# Fitting a minibinder to a charged, loop-rich site

How does a small helical protein grip a surface made mostly of loops and crowded with both positive and negative charges? Polar groups give up favorable contacts with water when buried, and a side chain that attracts one neighbor may repel the next. This site on an archaeal HAD hydrolase-like protein poses that problem for a 92-residue minibinder.

Target sequence: MNTKVVALDIYGTLLPTKGNNIPRKGLESFLNNCKSEELILCTCSDGKIQEVKNDLLEAGIDLKCFNKYFEMPRQSADFIKQPKDPTIILNYYNLSPEELTVIGDREERDIAYARELGCNTILVPEYKIPEDKDNFDLSKLEIK

Starting binder: MTFDELLREWEFADDDEPERIEAAMRAIIELGDVAQLAEAFRRMSRAARYYEGSPKPSPEHKREYRALLREIGEKAAGNPDAARRSRDFFAQ

Folding the sequences together gives this model.
Amino acid sequence: MNTKVVALDIYGTLLPTKGNNIPRKGLESFLNNCKSEELILCTCSDGKIQEVKNDLLEAGIDLKCFNKYFEMPRQSADFIKQPKDPTIILNYYNLSPEELTVIGDREERDIAYARELGCNTILVPEYKIPEDKDNFDLSKLEIK
Amino acid sequence: MTFDELLREWEFADDDEPERIEAAMRAIIELGDVAQLAEAFRRMSRAARYYEGSPKPSPEHKREYRALLREIGEKAAGNPDAARRSRDFFAQ
Repeated sequence: MNTKVVALDIYGTLLPTKGNNIPRKGLESFLNNCKSEELILCTCSDGKIQEVKNDLLEAGIDLKCFNKYFEMPRQSADFIKQPKDPTIILNYYNLSPEELTVIGDREERDIAYARELGCNTILVPEYKIPEDKDNFDLSKLEIK
Repeated sequence: MTFDELLREWEFADDDEPERIEAAMRAIIELGDVAQLAEAFRRMSRAARYYEGSPKPSPEHKREYRALLREIGEKAAGNPDAARRSRDFFAQ
């Protein structure tokens, strides 16, 4: 395993884009697996840090799981179609790209630029509501 | 329909059902008190990014969603959290 840090998108990945703040299937097991592998976890969200923390707390997630809460810049009116900047995370932890895994639900916003830089990337389907029958199970993810 | 039932209607509507989304939002605007509208704004503003990025709704429906969201935020402005969220969302 070359990954040292895992950067996690929140809305659509760990928590729903709609509905109540119910953690995605397998989130607790995923976080425990990362802890057992001694991986550093951070958040990588468009949301304001305090709002992300409030939503994670409402979902019953221990905020101490995450070493750092990154709020990604929204530098244009159409930021959702532009990539997040993983170099902020790479520089913060002094990482080579292959030491970072980025997990998110949007190819353009979360994944494509991280992949271009040489980061490990995992695209998951959007978590819209807890009642979806085909909920993706985060415990099945393998960090390289 | 109750506020909770309308919010559920919005919640279960998909991006290829923009008329259903908009109808629920309009009904919520008519029915909701300040606290209910504040909760609606919180949920609907979170979802707005995904809706705006989706290829399924037309640009006209995306503009309507944003207009309805603005109206909800304005009517919820008596709630301090809703006022702050609305300012943050529309400041771009």

All structures and outcomes here are computed, and none has been confirmed by experiment. Each mutant is made from, and compared with, the baseline, meaning the best design so far. Residues belong to the binder unless identified as the target's.

## p.Phe12Leu + p.Ala47Thr

What consequence does p.Phe12Leu + p.Ala47Thr have for binding? Predicted binding becomes stronger, and this mutant becomes the baseline. In helix 3, Ala47 only grazes target Thr17 and Lys18, whereas threonine hydrogen-bonds to the target's Thr17 backbone. In helix 1, Leu12 gives up most of phenylalanine's contact with target Ile129 and Glu131. The new bond may help, but the substitutions arrive together and the binder shifts, so neither earns sole credit.

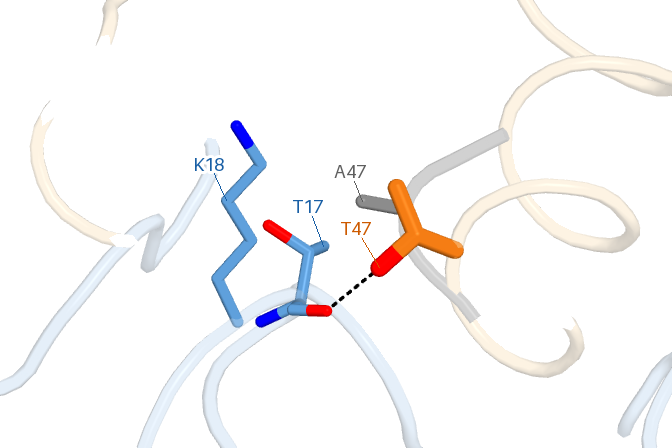
p.Ala47Thr, with the old side chain gray, the new one orange, and target Thr17 and Lys18 blue. Dashes in these pictures mark polar contacts in a single prediction; only those that persist from model to model count as bonds in the text.

## p.Tyr50Ser

Would p.Tyr50Ser hurt how this binder sticks? Yes, it is predicted to hurt badly. Tyr50, in helix 3, nestles against target Tyr11, Thr17, Asp105, Arg106 and Glu126 and hydrogen-bonds to that aspartate. Serine bonds only to target Arg106 and is probably too small to replace the ring.

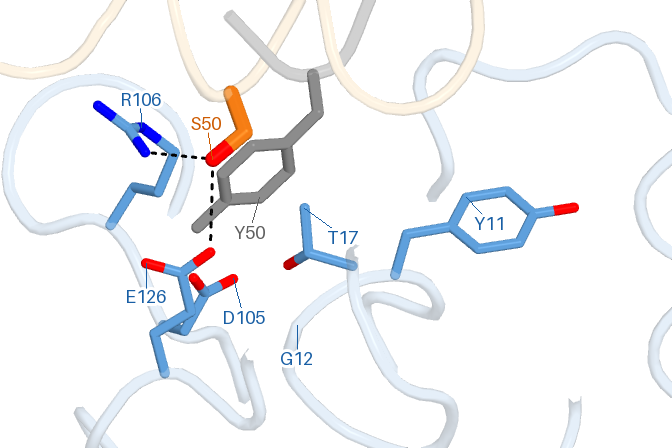
p.Tyr50Ser among target Tyr11, Thr17, Asp105, Arg106 and Glu126.

## p.Tyr50Arg + p.Ser86Ala

Is p.Tyr50Arg + p.Ser86Ala an improvement over the baseline? No, it is a predicted step backward. Arg50 forms salt bridges with target Asp105 and Glu126 but lies near the target's positive Arg106. The binder shifts and Thr47 loses its hydrogen bond, so the costs may outweigh the new bridges. Position 86, in helix 5, has no consistent target contact either way.

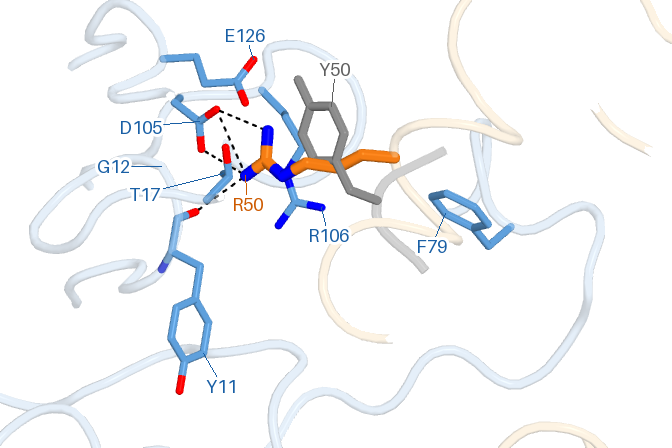
p.Tyr50Arg near target Asp105, Arg106 and Glu126, with the old binder overlaid on the new pose.

## p.Glu52Met

What does p.Glu52Met do to binding? Modelled binding becomes much weaker. Glu52, in helix 3, rests against target Arg74 and forms a salt bridge with it, while neutral methionine merely brushes target Ala77. Arg49 also loses its packing against target Arg74, suggesting that the acid helps two positive side chains lie together.

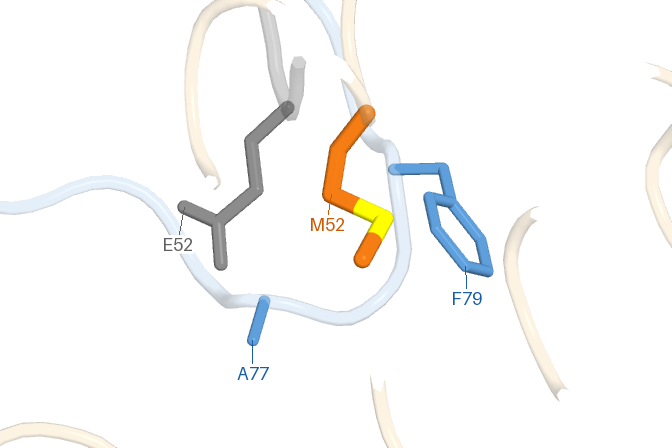
p.Glu52Met near target Ala77 and Phe79, with the old binder overlaid on the new pose.

## p.Arg49Asn + p.Tyr50Gly

Would p.Arg49Asn + p.Tyr50Gly harm the binder's hold? Yes, severely in the prediction, which cannot place the binder reliably. In the baseline, Arg49 lies against target Arg74, and Tyr50 bonds to target Asp105. Glycine removes the ring and may loosen helix 3, though its effect cannot be separated from asparagine's.

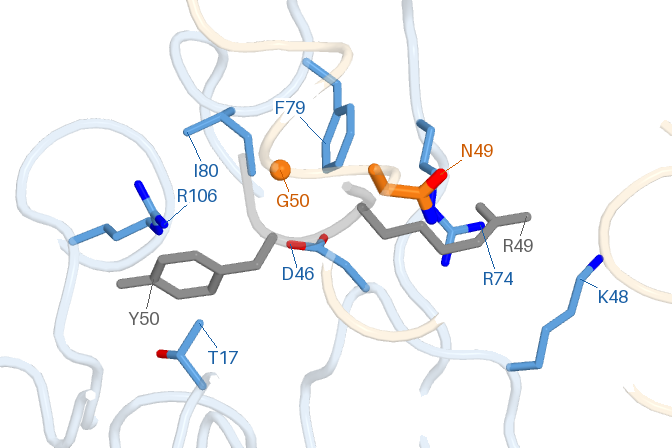
p.Arg49Asn + p.Tyr50Gly near target Thr17, Asp46, Arg74 and Arg106.

## p.Arg46Phe + p.Glu52Asp

Does p.Arg46Phe + p.Glu52Asp improve on the baseline? No, it is a large computed setback, with uncertain docking. Arg46, in helix 3, hydrogen-bonds to the target's Gly19 backbone and Asn21 and pairs with target Asp55. A phenylalanine side chain can do none of this, and the shorter Asp52 may struggle to reach target Arg74. Either could be responsible.

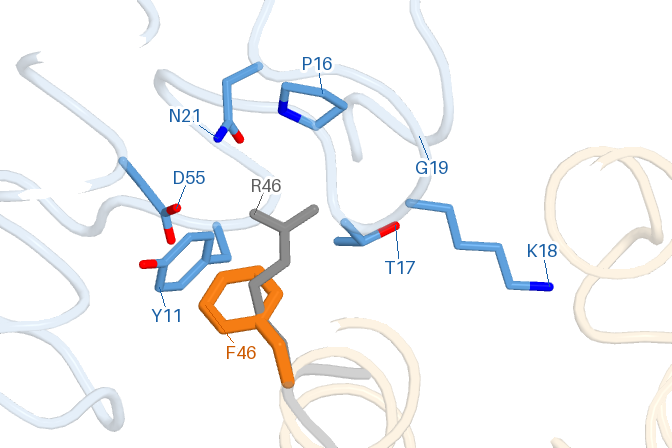
p.Arg46Phe near target Tyr11, Gly19, Asn21 and Asp55, with the mutant overlaid on the earlier pose.

## p.Arg46His + p.Arg85Gln

How does p.Arg46His + p.Arg85Gln affect binding? It is expected to weaken. His46 still leans on target Tyr11 but lacks arginine's hydrogen bonds and salt bridge. In helix 5, Gln85 gives up the bridge to target Glu51. Arg49 takes over that partner, apparently without making up for the combined losses.

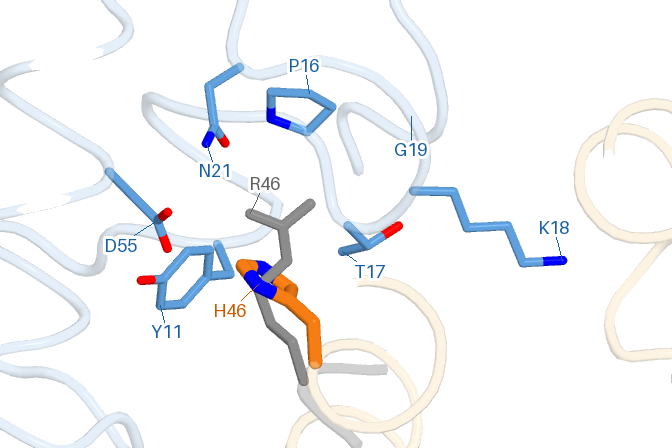
p.Arg46His beside target Tyr11, Gly19, Asn21 and Asp55.

## p.Glu11Gln + p.Phe89Met

Would p.Glu11Gln + p.Phe89Met hurt binding? Yes, the predicted damage is large, and no dependable arrangement emerges. In the baseline, Glu11 in helix 1 touches target Gly19, while Phe89 in helix 5 lies against target Arg74 and bonds to it through its own backbone. Aromatic rings suit arginine's flat charged group, so losing this one may matter, but neither substitution is isolated.

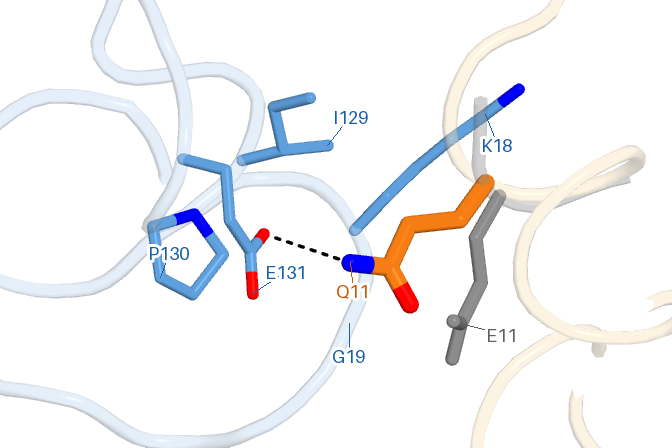
p.Glu11Gln near target Lys18, Gly19, Ile129 and Glu131.

## p.Phe89Tyr

Is p.Phe89Tyr better than the baseline? No, it is predicted to be far worse, and the binder's position becomes doubtful. Tyrosine only adds a hydroxyl to the ring that meets target Arg74. The contacts do not explain so large an effect, but being aromatic is apparently not enough here.

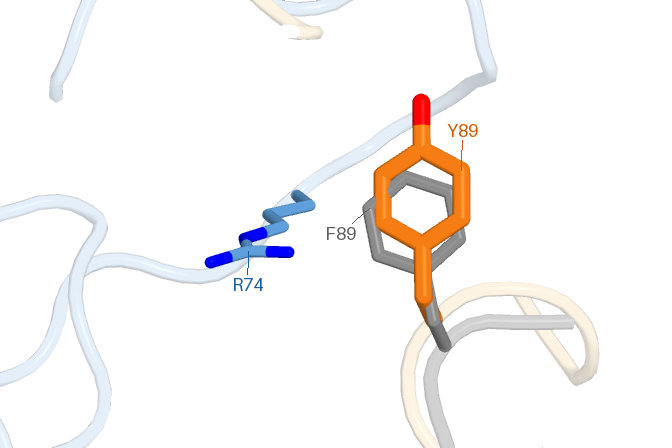
p.Phe89Tyr beside target Arg74.

## p.Ala13Leu

What follows for binding from p.Ala13Leu? Predicted binding is essentially unchanged, and the baseline stays. This loop residue bonds to target Lys18 through its own backbone before and after, which probably explains the tolerance. Thr47 loses its hydrogen bond without evident cost, cautioning against treating that bond as essential.

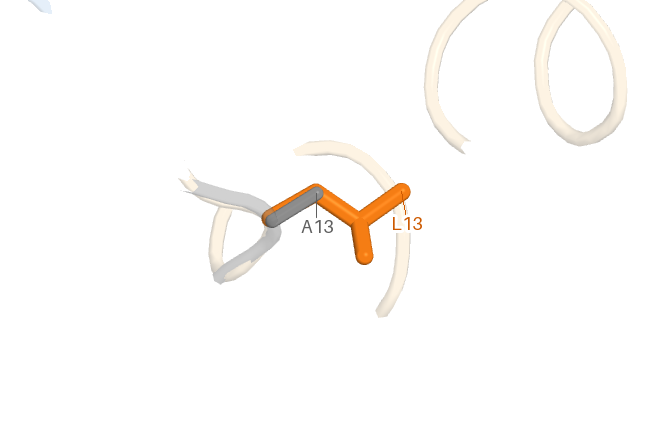
p.Ala13Leu, with no target residue near enough to draw.

## p.Asp15His + p.Thr47Ile

Would p.Asp15His + p.Thr47Ile loosen the binder's grip? Yes, the modelled grip is much poorer, with no trustworthy placement. Histidine removes a negative loop charge near target Glu126, and isoleucine lacks the hydroxyl that bonds to the target's Thr17 backbone. Their separate contributions are unknown.

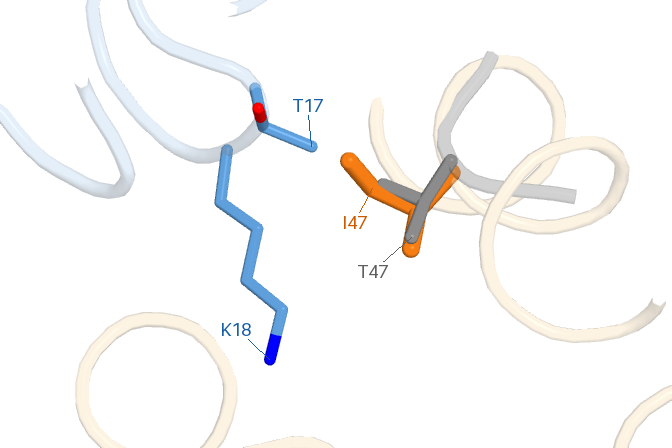
p.Thr47Ile beside target Thr17 and Lys18.

## p.Asp15Trp

Is p.Asp15Trp an advance on the baseline? No, it is a long step backward in the prediction. Tryptophan replaces an apparent repulsion from target Glu126 with a hydrogen bond and settles against target Lys18, both seemingly favorable. Elsewhere, Glu52 loses its packing against target Arg74. That may contribute, but the local contacts leave the result unexplained.

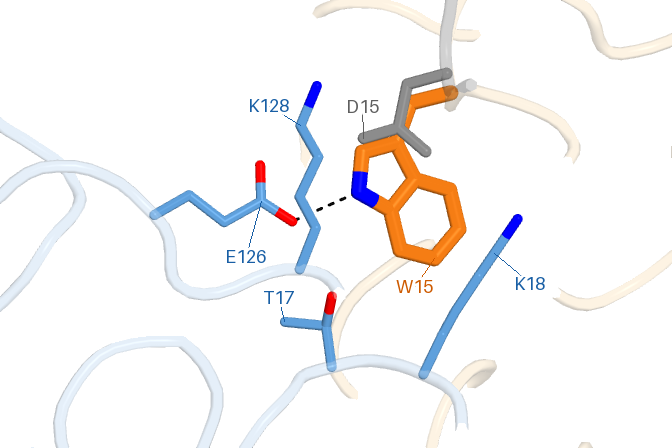
p.Asp15Trp among target Thr17, Lys18, Glu126 and Lys128.

## p.Ala13Ile + p.Lys62Arg

What consequence does p.Ala13Ile + p.Lys62Arg have? Computed binding stays about level, and neither substitution is kept. Ile13 preserves the backbone bond to target Lys18, and Arg62 in helix 4 rests against target Phe79 as lysine does. Asp15 gains a salt bridge to target Lys18, perhaps offsetting Trp10's lost bond to that lysine and Arg46's lost bridge to target Asp55.

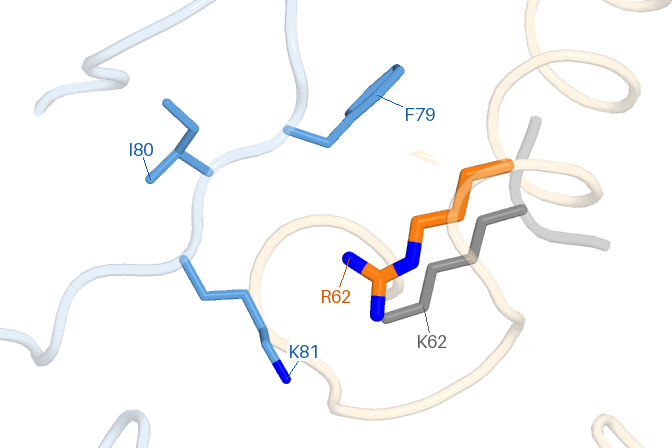
p.Lys62Arg beside target Phe79, Ile80 and Lys81.

## p.Lys62Asp

Would p.Lys62Asp hurt how the binder sticks? Yes, it is predicted to hurt greatly, leaving the docking unresolved. Lysine and arginine both offer target Phe79 a long, positively charged side chain, which suits an aromatic ring. Aspartate is short and negative, so length, charge or both may matter.

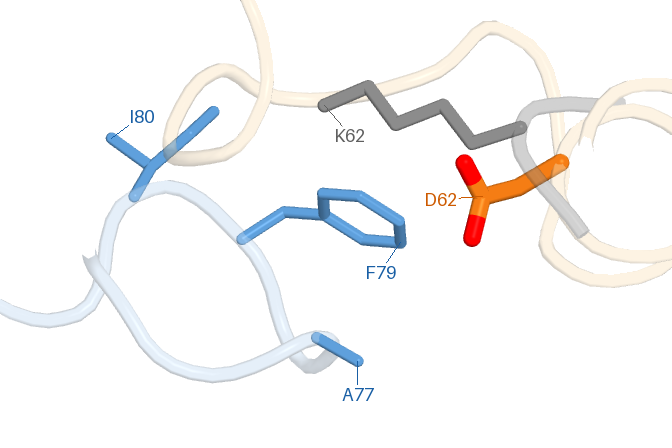
p.Lys62Asp near target Ala77, Phe79 and Ile80, with the mutant overlaid on the earlier pose.

## p.Glu11Asp

Is p.Glu11Asp an improvement over the baseline? Yes, it is a predicted improvement and becomes the new baseline. Glu11 presses against target Gly19, whereas the shorter aspartate keeps the charge and only skims target Lys18, Gly19 and Ile129. Nearby, Asp14 gains packing against target Lys128, so the shortening may let the adjoining loop settle better.

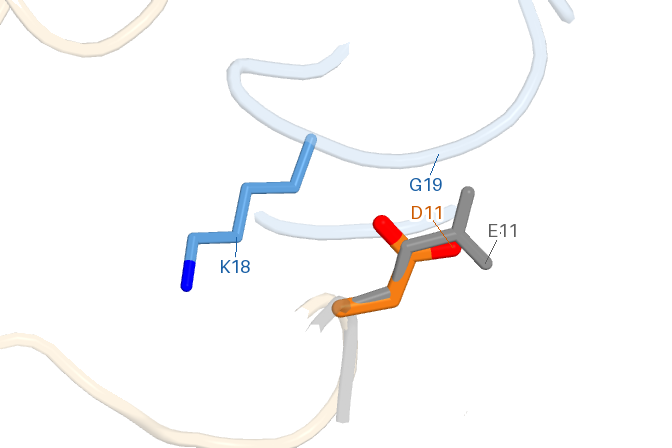
p.Glu11Asp beside target Lys18 and Gly19.

## p.Thr2Ser

What effect does p.Thr2Ser have on binding? Practically none is predicted, and the baseline stands. Neither residue at this loop position makes lasting contact with the target. Arg43 loses its hydrogen bond to target Asn20, apparently at little cost.

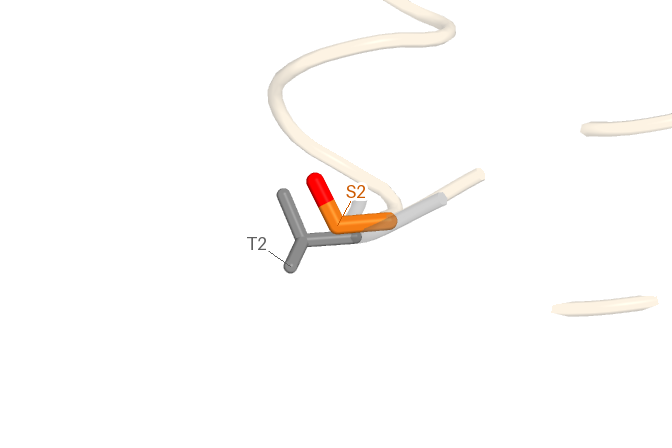
p.Thr2Ser, with no target residue close enough to show.

## p.Arg8Met + p.Tyr50Phe

Would p.Arg8Met + p.Tyr50Phe impair binding? Yes, a steep drop is expected, and the binder cannot be positioned with confidence. Methionine cannot reproduce the salt bridge from Arg8, in helix 1, to target Glu131. Phenylalanine keeps the ring at position 50 but lacks the hydroxyl that bonds to target Asp105. Both losses could contribute.

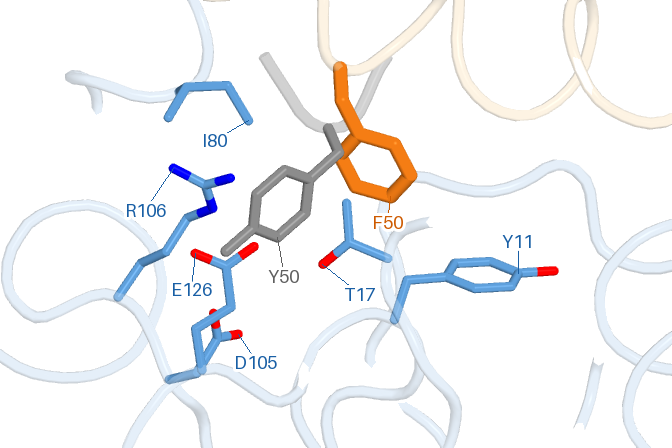
p.Tyr50Phe among target Tyr11, Thr17, Ile80, Asp105 and Arg106.

## p.Ile21Asn + p.Tyr50Phe

Does p.Ile21Asn + p.Tyr50Phe outdo the baseline? No, predicted binding falls far behind, again with uncertain placement. Ile21, in helix 2, scarcely reaches target Lys18, though a polar replacement could disturb the binder's own fold. Two poor mutants sharing Phe50 cast suspicion on the missing hydroxyl, but neither tests it alone.

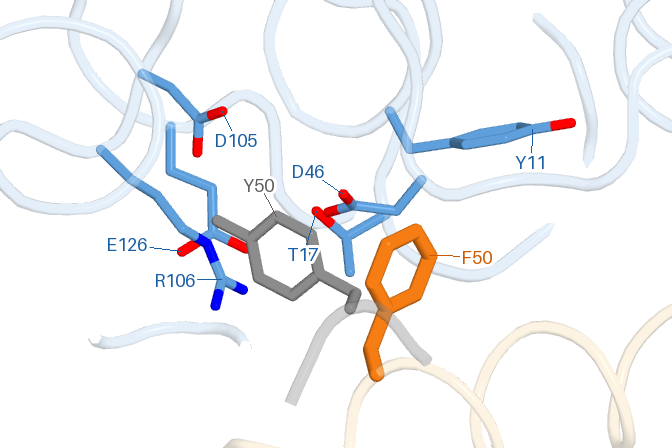
p.Tyr50Phe among target Tyr11, Asp46, Asp105, Arg106 and Glu126.

## p.Asp15Asn

What does p.Asp15Asn mean for binding? Predicted binding becomes weaker. Asparagine removes the like charge near target Glu126 but finds no stable partner. Positions 11 to 13 gain hydrogen bonds, while Arg8 loses its bridge to target Glu131 and Asp14 its packing against target Lys128. Aspartate may therefore help position this region, which would also fit the histidine and tryptophan mutants.

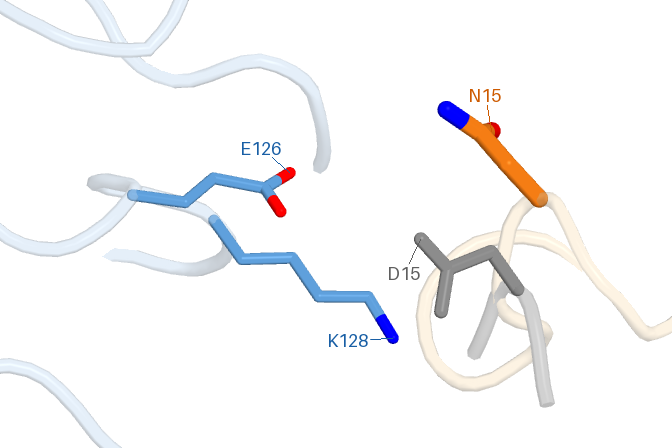
p.Asp15Asn near target Glu126 and Lys128.

## p.Glu11Asp + p.Phe12Leu + p.Ala47Thr

Which design comes out best? The one carrying p.Glu11Asp + p.Phe12Leu + p.Ala47Thr, which is predicted to bind far better than the start and has a confidently modelled interface.

Final binder: MTFDELLREWDLADDDEPERIEAAMRAIIELGDVAQLAEAFRRMSRTARYYEGSPKPSPEHKREYRALLREIGEKAAGNPDAARRSRDFFAQ

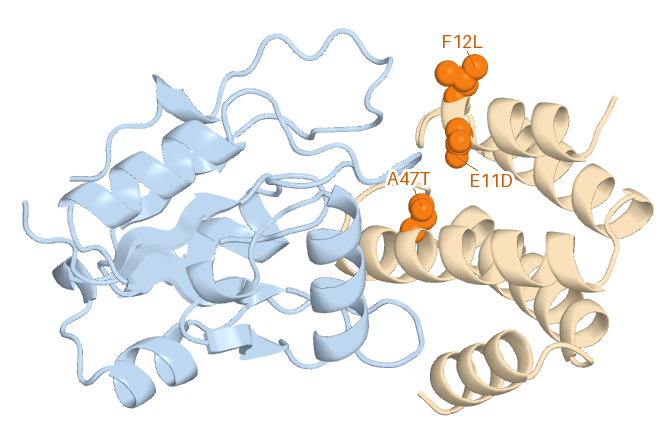
The final complex, with the target pale blue, the binder pale orange, and side chains that differ from the start as orange spheres.

What does this target want from a binder? The predictions favor an interface centered on helix 3. Tyrosine at 50 supplies broad packing and a hydroxyl for target Asp105, arginine at 46 reaches target Asn21 and Asp55, and glutamate at 52 pairs with target Arg74. Threonine at 47 meets the target's Thr17 backbone, although its benefit is seen only together with Leu12.

Around this center, they favor phenylalanine at 89 against target Arg74, a long positive side chain at 62, and aspartates at 11 and 15. Arg8 and Arg85 bridge to target Glu131 and Glu51, respectively, though neither is tested alone. Positions 2 and 13 tolerate the replacements tried.

The predictions argue against shrinking Tyr50, replacing Glu52 with a hydrophobic residue, putting an acid at 62 or adding a hydroxyl to Phe89. They also warn against removing a charge just because it looks repulsive: every mutant that replaces Asp15 fares worse, even when its local contacts look better.